# Side-chain changes in a minibinder against a Chloroflexota EVE domain-containing protein

The site on this EVE domain-containing protein from Chloroflexota posed a mixed chemical problem. Lysines and arginines, many of them on loops, shared the surface with a tryptophan, a proline and a leucine. A binder had to accommodate flexible, positively charged groups that favor water alongside nonpolar groups that favor burial.

Target sequence: MMERTYWMLVSSAENFELSRSRGFDIAGMKSRHGKKAADVRSGDKVIYYLTGVMGFGGVAEVTGESYYSEEPLWGSRKAGEAYPHRFPVTIERVAEPEQYLPAAELVERMAHTKKWPSAHWRLAFQGNVHRLTQADYDLVKQGIEQRGAVAPW

Starting minibinder, 87 residues: MDVLELLVRFVEAEEDGIDLDKFIDEVNKSDGGSFSKKEMRKIAKEFKKFAKGSSDKAEAIIEFLEKRLKMPVDKKTKKGLIEQFNQ

Predicted structure:
Amino acid sequence: MMERTYWMLVSSAENFELSRSRGFDIAGMKSRHGKKAADVRSGDKVIYYLTGVMGFGGVAEVTGESYYSEEPLWGSRKAGEAYPHRFPVTIERVAEPEQYLPAAELVERMAHTKKWPSAHWRLAFQGNVHRLTQADYDLVKQGIEQRGAVAPW
Amino acid sequence: MDVLELLVRFVEAEEDGIDLDKFIDEVNKSDGGSFSKKEMRKIAKEFKKFAKGSSDKAEAIIEFLEKRLKMPVDKKTKKGLIEQFNQ
Repeated sequence: MMERTYWMLVSSAENFELSRSRGFDIAGMKSRHGKKAADVRSGDKVIYYLTGVMGFGGVAEVTGESYYSEEPLWGSRKAGEAYPHRFPVTIERVAEPEQYLPAAELVERMAHTKKWPSAHWRLAFQGNVHRLTQADYDLVKQGIEQRGAVAPW
Repeated sequence: MDVLELLVRFVEAEEDGIDLDKFIDEVNKSDGGSFSKKEMRKIAKEFKKFAKGSSDKAEAIIEFLEKRLKMPVDKKTKKGLIEQFNQ
């Protein structure tokens, strides 16, 4: 029996908003992460970390198998990087722009950030793709829900 | 930002195919004042020469810090580097 994997994807805020404009239907990994992409399974979770703002933008569930496509969906620092390892997702929780969950609020609670000395916690977010624990996913999801629990009107 | 953080960011940028000038500009914009552009270029070039031919990025960073720069790296930081680059 295979356990669910909790994928943290490190994205620019700009690419996150491009994903929002599509309805958060597809997630992607950089070309060099083909091995990790091959491990993506339906039922896995995605956590979006946004560089620059240093905050979490949302959480999603993987709804199908990964595939390869170079169709342009996102921008990149590097010409030719299309994030071609793609997989379908459905958004579970999303923060509005300027209401992202600051990662600094979770530094002392996440197993992922606690791998590093506290002075270097930002290193936990270097790189495009990371595996988190279920507990870390729950912390992020709950934090986004609490910030997004503003009255519906 | 210290030299350890600069090196980790440099290695990740290099793995993403980002050229040195673009890397330096991005770091200077996001974390200006920690290092000058000239300092960052020197450190990155020295590290690249030092790590030439190495397939173990974490060990290359650790050895550069301890052997070349004489900066001790604690056990927890070494573990973090290994996990970062050997996932």

All structures were generated by modelling, and all effects on binding were computed from them rather than measured. Each variant was made from, and compared with, the best design up to that point, called the reference. The starting design was the first reference. Target residues are labelled as such, and all others belong to the binder.

## 1. L81I and Q84P

Both changes fell in helix 5, where L81 rested against target W116 and Q84 hydrogen-bonded to the backbone of target Q126. The variant ranked far lower and could not be placed reliably on the target. Proline lacks a backbone NH and may have disturbed the helix, while isoleucine may have fitted the tryptophan less well, but the two effects were not separated.

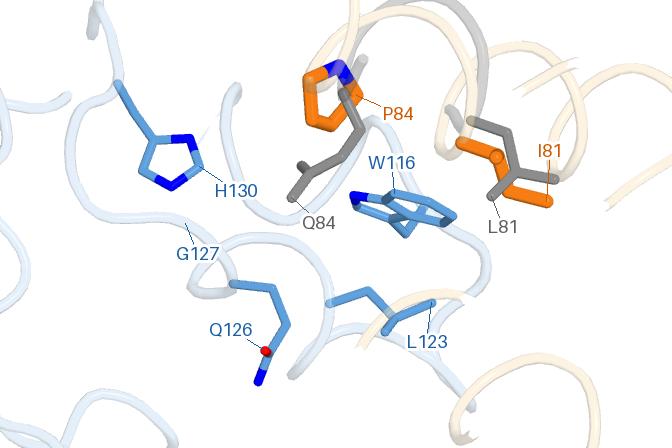
Q84P and L81I overlaid on the reference pose, with old side chains in gray, new ones in orange, and target W116, L123, Q126 and H130 in blue. Here and below, any dashes link polar atoms that lie close in one sampled model; some don't hold up in repeat predictions, and the text doesn't count them.

## 2. L81N

Here L81, in contact with target W116, alone became asparagine. Predicted affinity decreased sharply, and no dependable binding geometry emerged. Asparagine is close to leucine in size but polar, which suggested that the tryptophan needed a nonpolar partner at this position.

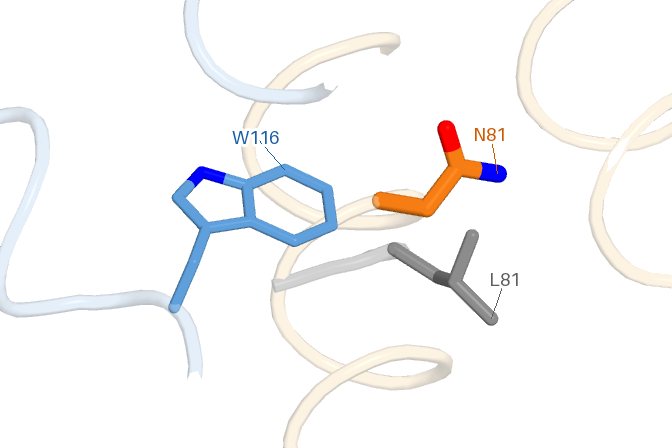
L81N beside target W116.

## 3. A13Y and E15D

In helix 1, A13 grazed target R77, while E15 lay along target R32 and formed a salt bridge with it. The pair was predicted to diminish binding. Y13 gained a hydrogen bond to target R77, but the shorter D15 scarcely reached target R32. D16 lost its salt bridge to target R77 and its packing against target K30, and I18 also came off that arginine. These losses probably outweighed the new bond, though neither change could be blamed alone.

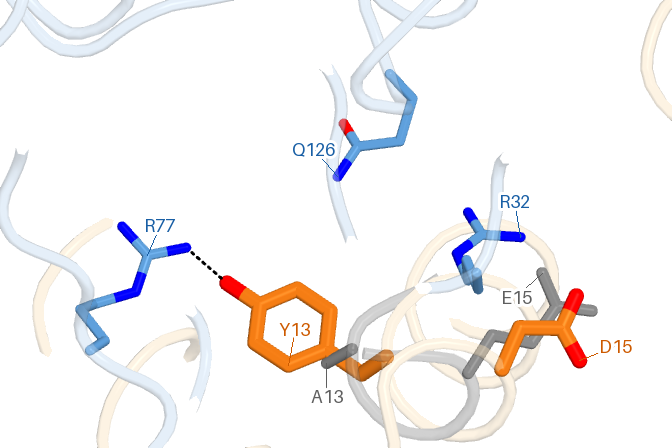
E15D and A13Y with target R32, R77 and Q126.

## 4. L4R and D16T

L4, early in helix 1, sat against target H120 and L123. Farther along, D16 formed salt bridges with target K30, R32 and R77. This variant ranked much lower, with no credible pose. Arginine brought a positive charge to a nonpolar contact on an already basic site, and threonine removed a complementary negative charge. Either could have contributed.

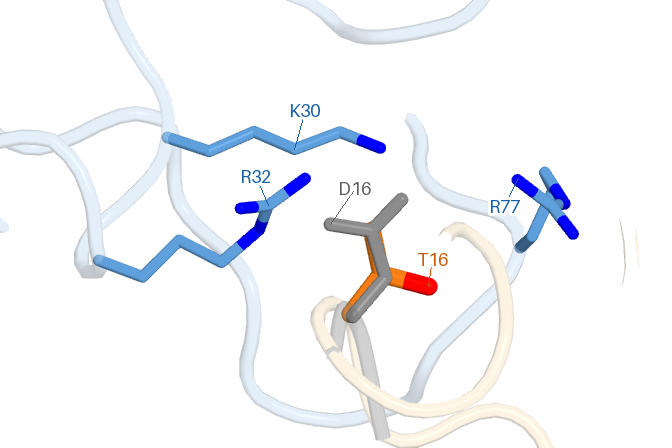
D16T overlaid on the reference pose, near target K30, R32 and R77.

## 5. E12A, D16H and E83D

All the replaced residues made salt bridges: E12 with target R32, D16 with target K30, R32 and R77, and E83, in helix 5, with target K115. A large decrease in predicted affinity followed, and the binder's position became uncertain. Removing acids from helix 1 was a plausible cause, although shortening residue 83 may also have mattered.

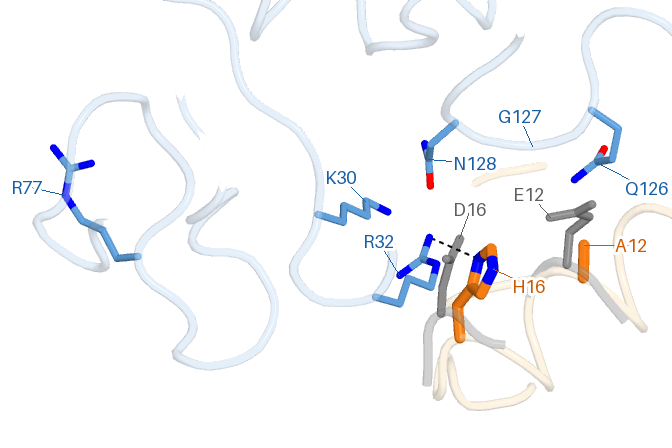
D16H and E12A among target K30, R32, R77 and Q126.

## 6. E26D

E26 in helix 2 leaned on target R77 and paired with its charge. With aspartate there, the ranking was about the same, and the reference was kept. D26 preserved both interactions, so the shorter acid apparently sufficed. D16 gained a backbone hydrogen bond to target K78 but lost its salt bridge to target R77, while I18 stopped packing against that arginine and E5 against target H120.

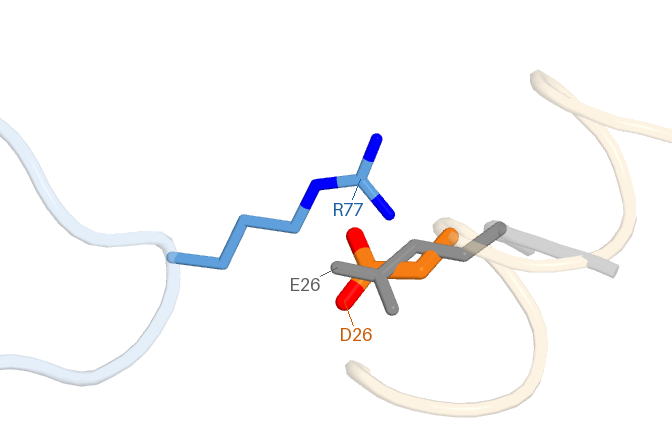
E26D next to target R77.

## 7. E5R, D16G and I18P

E5 in helix 1 hydrogen-bonded to target H120 and touched target L123. D16 engaged target K30, R32 and R77, and the loop residue I18 lay against target R77 and K78. Predicted affinity was essentially unchanged, and the changes were not adopted.

The binder shifted. R5 hydrogen-bonded to target Q126 and lay along target L123 and R122, despite the latter's like charge, while D31 formed a salt bridge with target R122. G16 and P18 made little or no contact, and K22 and E26 lost their polar links to target R77. The new contacts may have offset the losses, making D16 dispensable in this arrangement.

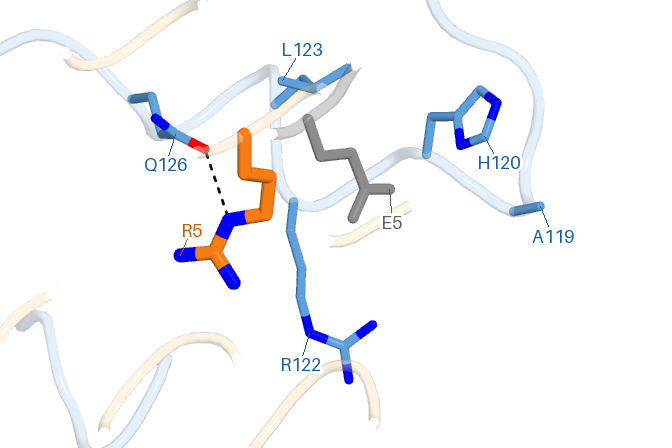
E5R with target H120, R122, L123 and Q126.

## 8. Q84F

Phenylalanine replaced the helix 5 glutamine that hydrogen-bonded to the backbone of target Q126. The variant ranked higher and became the reference. F84 settled against target W116 and Q126, joining L81 at the tryptophan. The added nonpolar contact was probably worth more than the hydrogen bond, even though E5, E15 and D16 gave up some packing in helix 1.

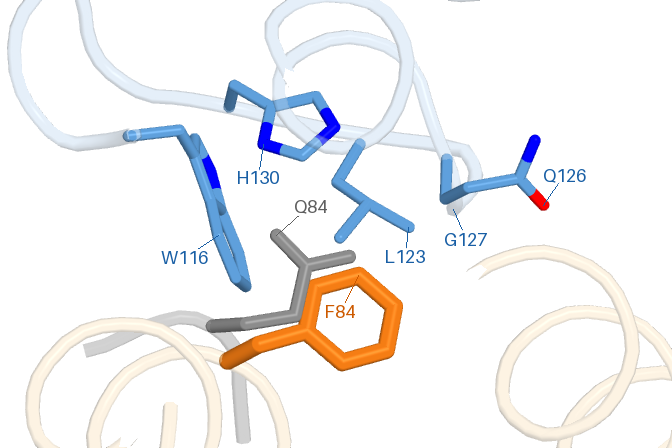
Q84F with target W116, L123, Q126 and H130.

## 9. R9M, E26D and S30E

R9 in helix 1 rested on target Q126. In helix 2, E26 formed a salt bridge with target R77, and S30 had no persistent partner. Together the changes were predicted to boost binding, and all three joined F84 in the new reference.

M9 only brushed target Q126, D26 kept the salt bridge, and E30 made no lasting contact. E15 regained its packing against target R32, while D16 lost its bridge to target R77 and I18 its contact with target K78. The contacts did not clearly explain the gain. A more negative binder may have suited the basic site.

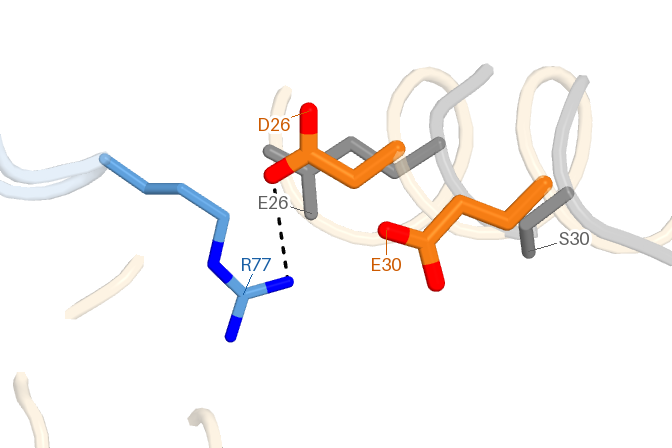
E26D and S30E shown with target R77.

## 10. V8L, G17Y and K76Y

V8 in helix 1 nestled against target L123 and Q126, and the loop residue G17 skimmed target K78. K76 in helix 5 hydrogen-bonded to the backbone of target K114 and lay across target W116 and P117. The combination ranked far lower and gave no trustworthy pose. Each change added bulk, so crowding was possible, as was a cost from losing glycine's flexibility or the lysine's hydrogen bond.

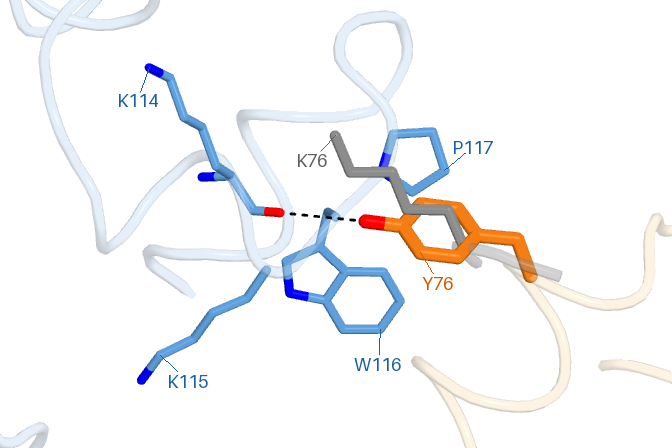
K76Y beside target K114, K115, W116 and P117.

## 11. V3A, E5D and L81I

In helix 1, V3 had no regular contact with the target, whereas E5 hydrogen-bonded to target H120 and touched target L123. L81 met target W116. Predicted affinity decreased greatly. A3 remained out of contact, D5 kept the hydrogen bond and I81 still met the tryptophan, but neither D5 nor L4 now packed against target L123. V8 and E15 also lost packing, suggesting that helix 1 sat less snugly.

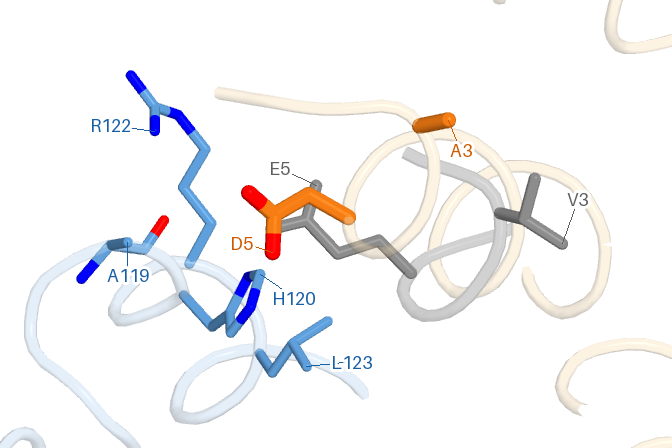
E5D and V3A with target A119, H120, R122 and L123.

## 12. E12K

This change reversed the charge of E12, a helix 1 salt-bridge partner of target R32. It was predicted to diminish binding severely, and the complex had no well-defined arrangement. The likeliest explanation was that attraction to the arginine had turned into repulsion.

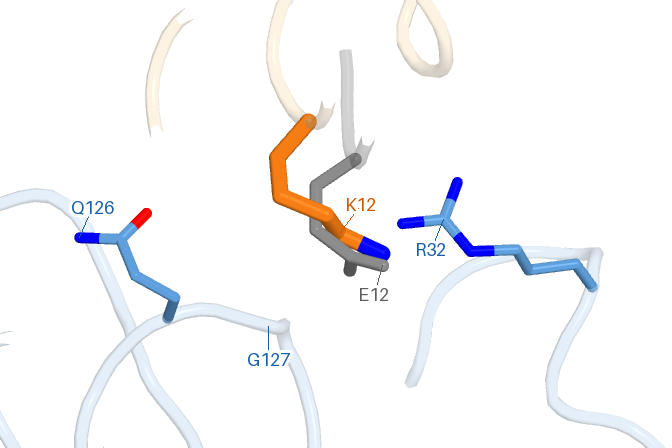
E12K near target R32, Q126 and G127.

## 13. E12S and L81Y

E12 paired with target R32, and L81 lay against target W116. The variant ranked far below the reference. In a shifted pose, S12 had no stable contact, while Y81 reached target W116 and L123. M1 and D2 picked up contacts, but L4 lost its packing and E5 its hydrogen bond at target H120. Both the missing acid and the larger ring could have unseated the binder.

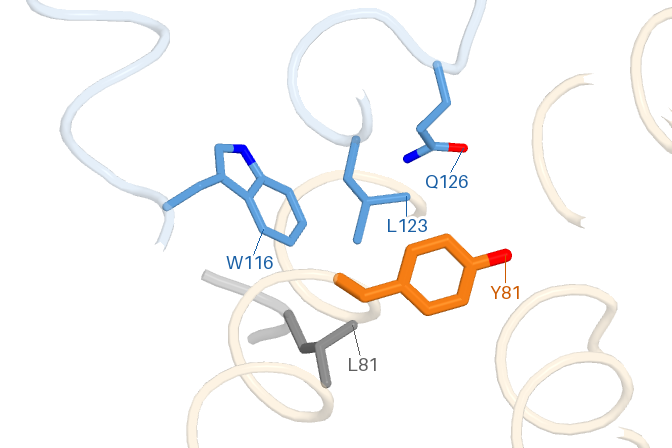
L81Y with target W116, L123 and Q126.

## 14. D2N, L4F and T77E

D2, in the opening loop, lightly touched target H120, and L4 fitted against target H120 and L123. T77 in helix 5 lay at the fringe of target W116, P117 and H120. Predicted affinity dropped steeply, and no reliable pose was found. Phenylalanine may have been too large, or glutamate ill suited to the nearby rings, but the cause remained unresolved.

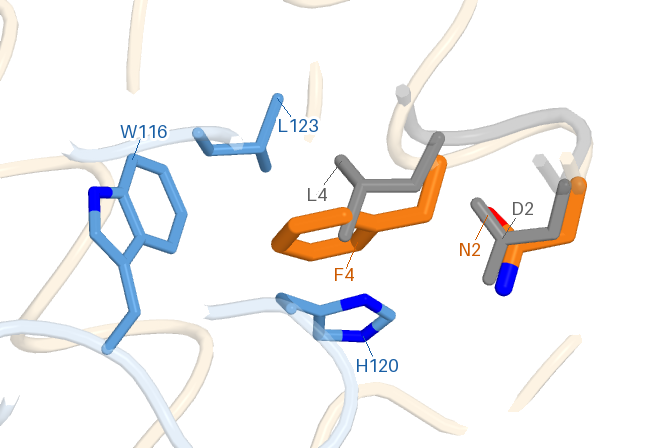
L4F and D2N near target W116, H120 and L123.

## 15. L81I

The leucine against target W116 became isoleucine, this time with no accompanying change. The variant ranked lower. I81 still touched the tryptophan, but L4, V8 and E15 lost packing against target L123, Q126 and R32, respectively. Gains elsewhere, including a salt bridge from E15 to target R32, evidently did not compensate. Isoleucine branches closer to the backbone, so shape appeared to matter here as well as nonpolar character.

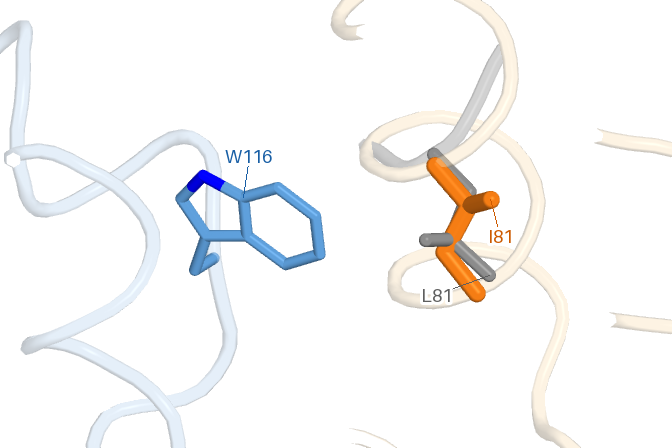
L81I beside target W116.

## 16. D74S

D74, in the loop before helix 5, made only glancing contact with target P117. Serine left predicted affinity about where it was, and the reference stayed. S74 made the same marginal contact and no others changed, suggesting that this acid contributed little.

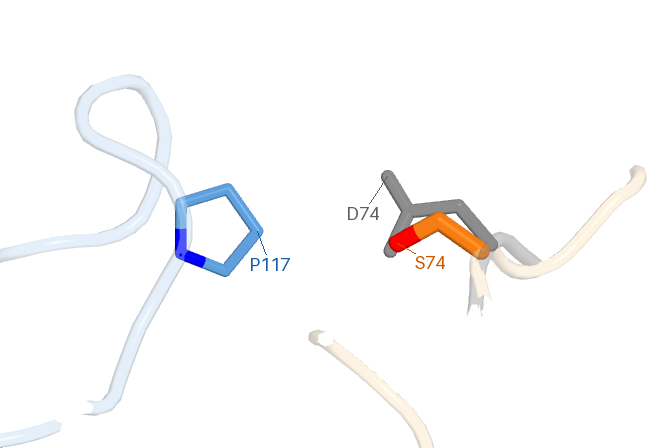
D74S near target P117.

## 17. F84A and Q87D

F84 lay against target W116 and Q126, and the terminal Q87 just reached target K36 and H130. These changes were predicted to diminish binding greatly. A84 hardly reached the ring's former partners, while D87 formed a salt bridge with target K36. The pose shifted, breaking the E12 bridge to target R32 and the E5 hydrogen bond to target H120. Loss of the ring was a likely contributor, given variant 8, though it was not isolated here.

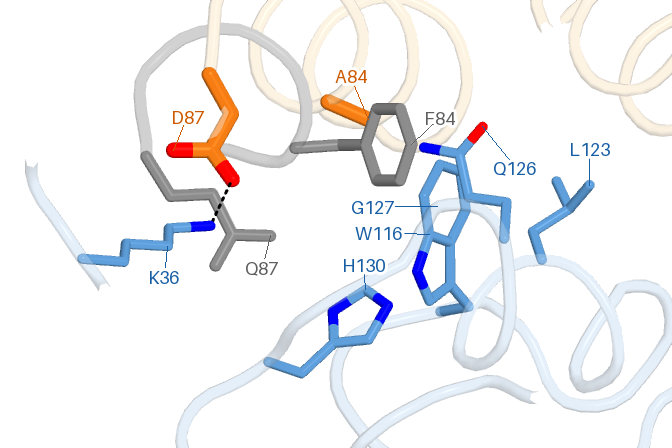
F84A and Q87D with target K36, W116, Q126 and H130.

## 18. L81F and E83W

In helix 5, L81 contacted target W116, while E83 by now only grazed target K115. The variant ranked much lower. F81 left the tryptophan for target L123 and Q126, and W83 found no consistent partner. The binder moved, losing the E12 bridge to target R32 and the L4 contact with target H120. As with tyrosine, a ring at position 81 may have been too bulky for the original fit, although neither was tested alone.

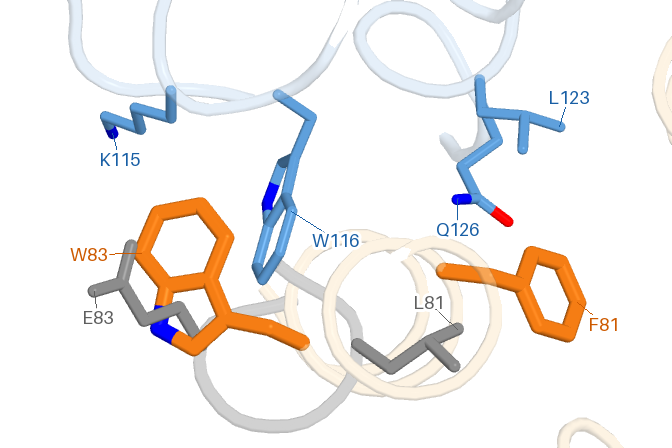
L81F and E83W with target K115, W116, L123 and Q126.

## 19. E15L and G80A

E15 in helix 1 lay along target R32 without a salt bridge in this reference, and G80 in helix 5 was barely within reach of target K115 and W116. Predicted affinity increased, and both changes were kept. L15 maintained contact with target R32, A80 now met target W116, and E5 and M9 gained packing against target H120 and Q126, respectively. Leucine may have suited the arginine's hydrocarbon stem, while alanine may have filled a small gap and steadied its helix. Their separate contributions were unknown.

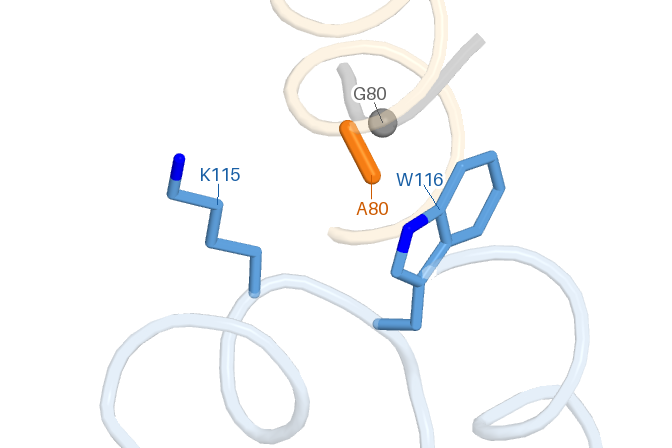
G80A beside target K115 and W116.

## The final design and what the predictions favored

Variant 19 was the best design overall, carrying R9M, E15L, E26D, S30E, G80A and Q84F. It ranked far higher than the start, and its interface was modelled with confidence.

Final sequence: MDVLELLVMFVEAELDGIDLDKFIDDVNKEDGGSFSKKEMRKIAKEFKKFAKGSSDKAEAIIEFLEKRLKMPVDKKTKKALIEFFNQ

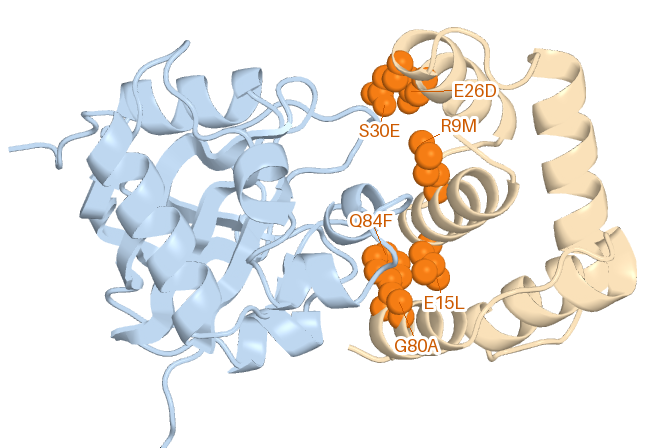
The whole final complex, with the target in pale blue, the binder in pale orange, and side chains that differ from the start as orange spheres.

The predictions favored closely fitted nonpolar side chains around target W116. The clearest evidence was for phenylalanine at binder position 84 and leucine at 81, with A80 and the long side chain of K76 completing the patch. From helix 1, L4, E5 and V8 covered the surface formed by target H120 and L123, although these positions were only changed in combinations.

At the basic loops, the predictions favored an acid at position 12, facing target R32. D16 paired with target K30 and R32, though a shifted pose managed without it, and either acid at 26 served target R77. Position 15 did not need a charge, and seemed instead to need enough length to lie along target R32.

The changes to avoid, on these predictions, were a positive charge at 12 and a small polar or β-branched residue at 81. Combinations that put a ring at 81, proline or alanine at 84, or a larger residue at 4 or 8 also fared badly. Overall, the models favored a binder that fitted the tryptophan snugly while keeping its acids within reach of the target's basic loops.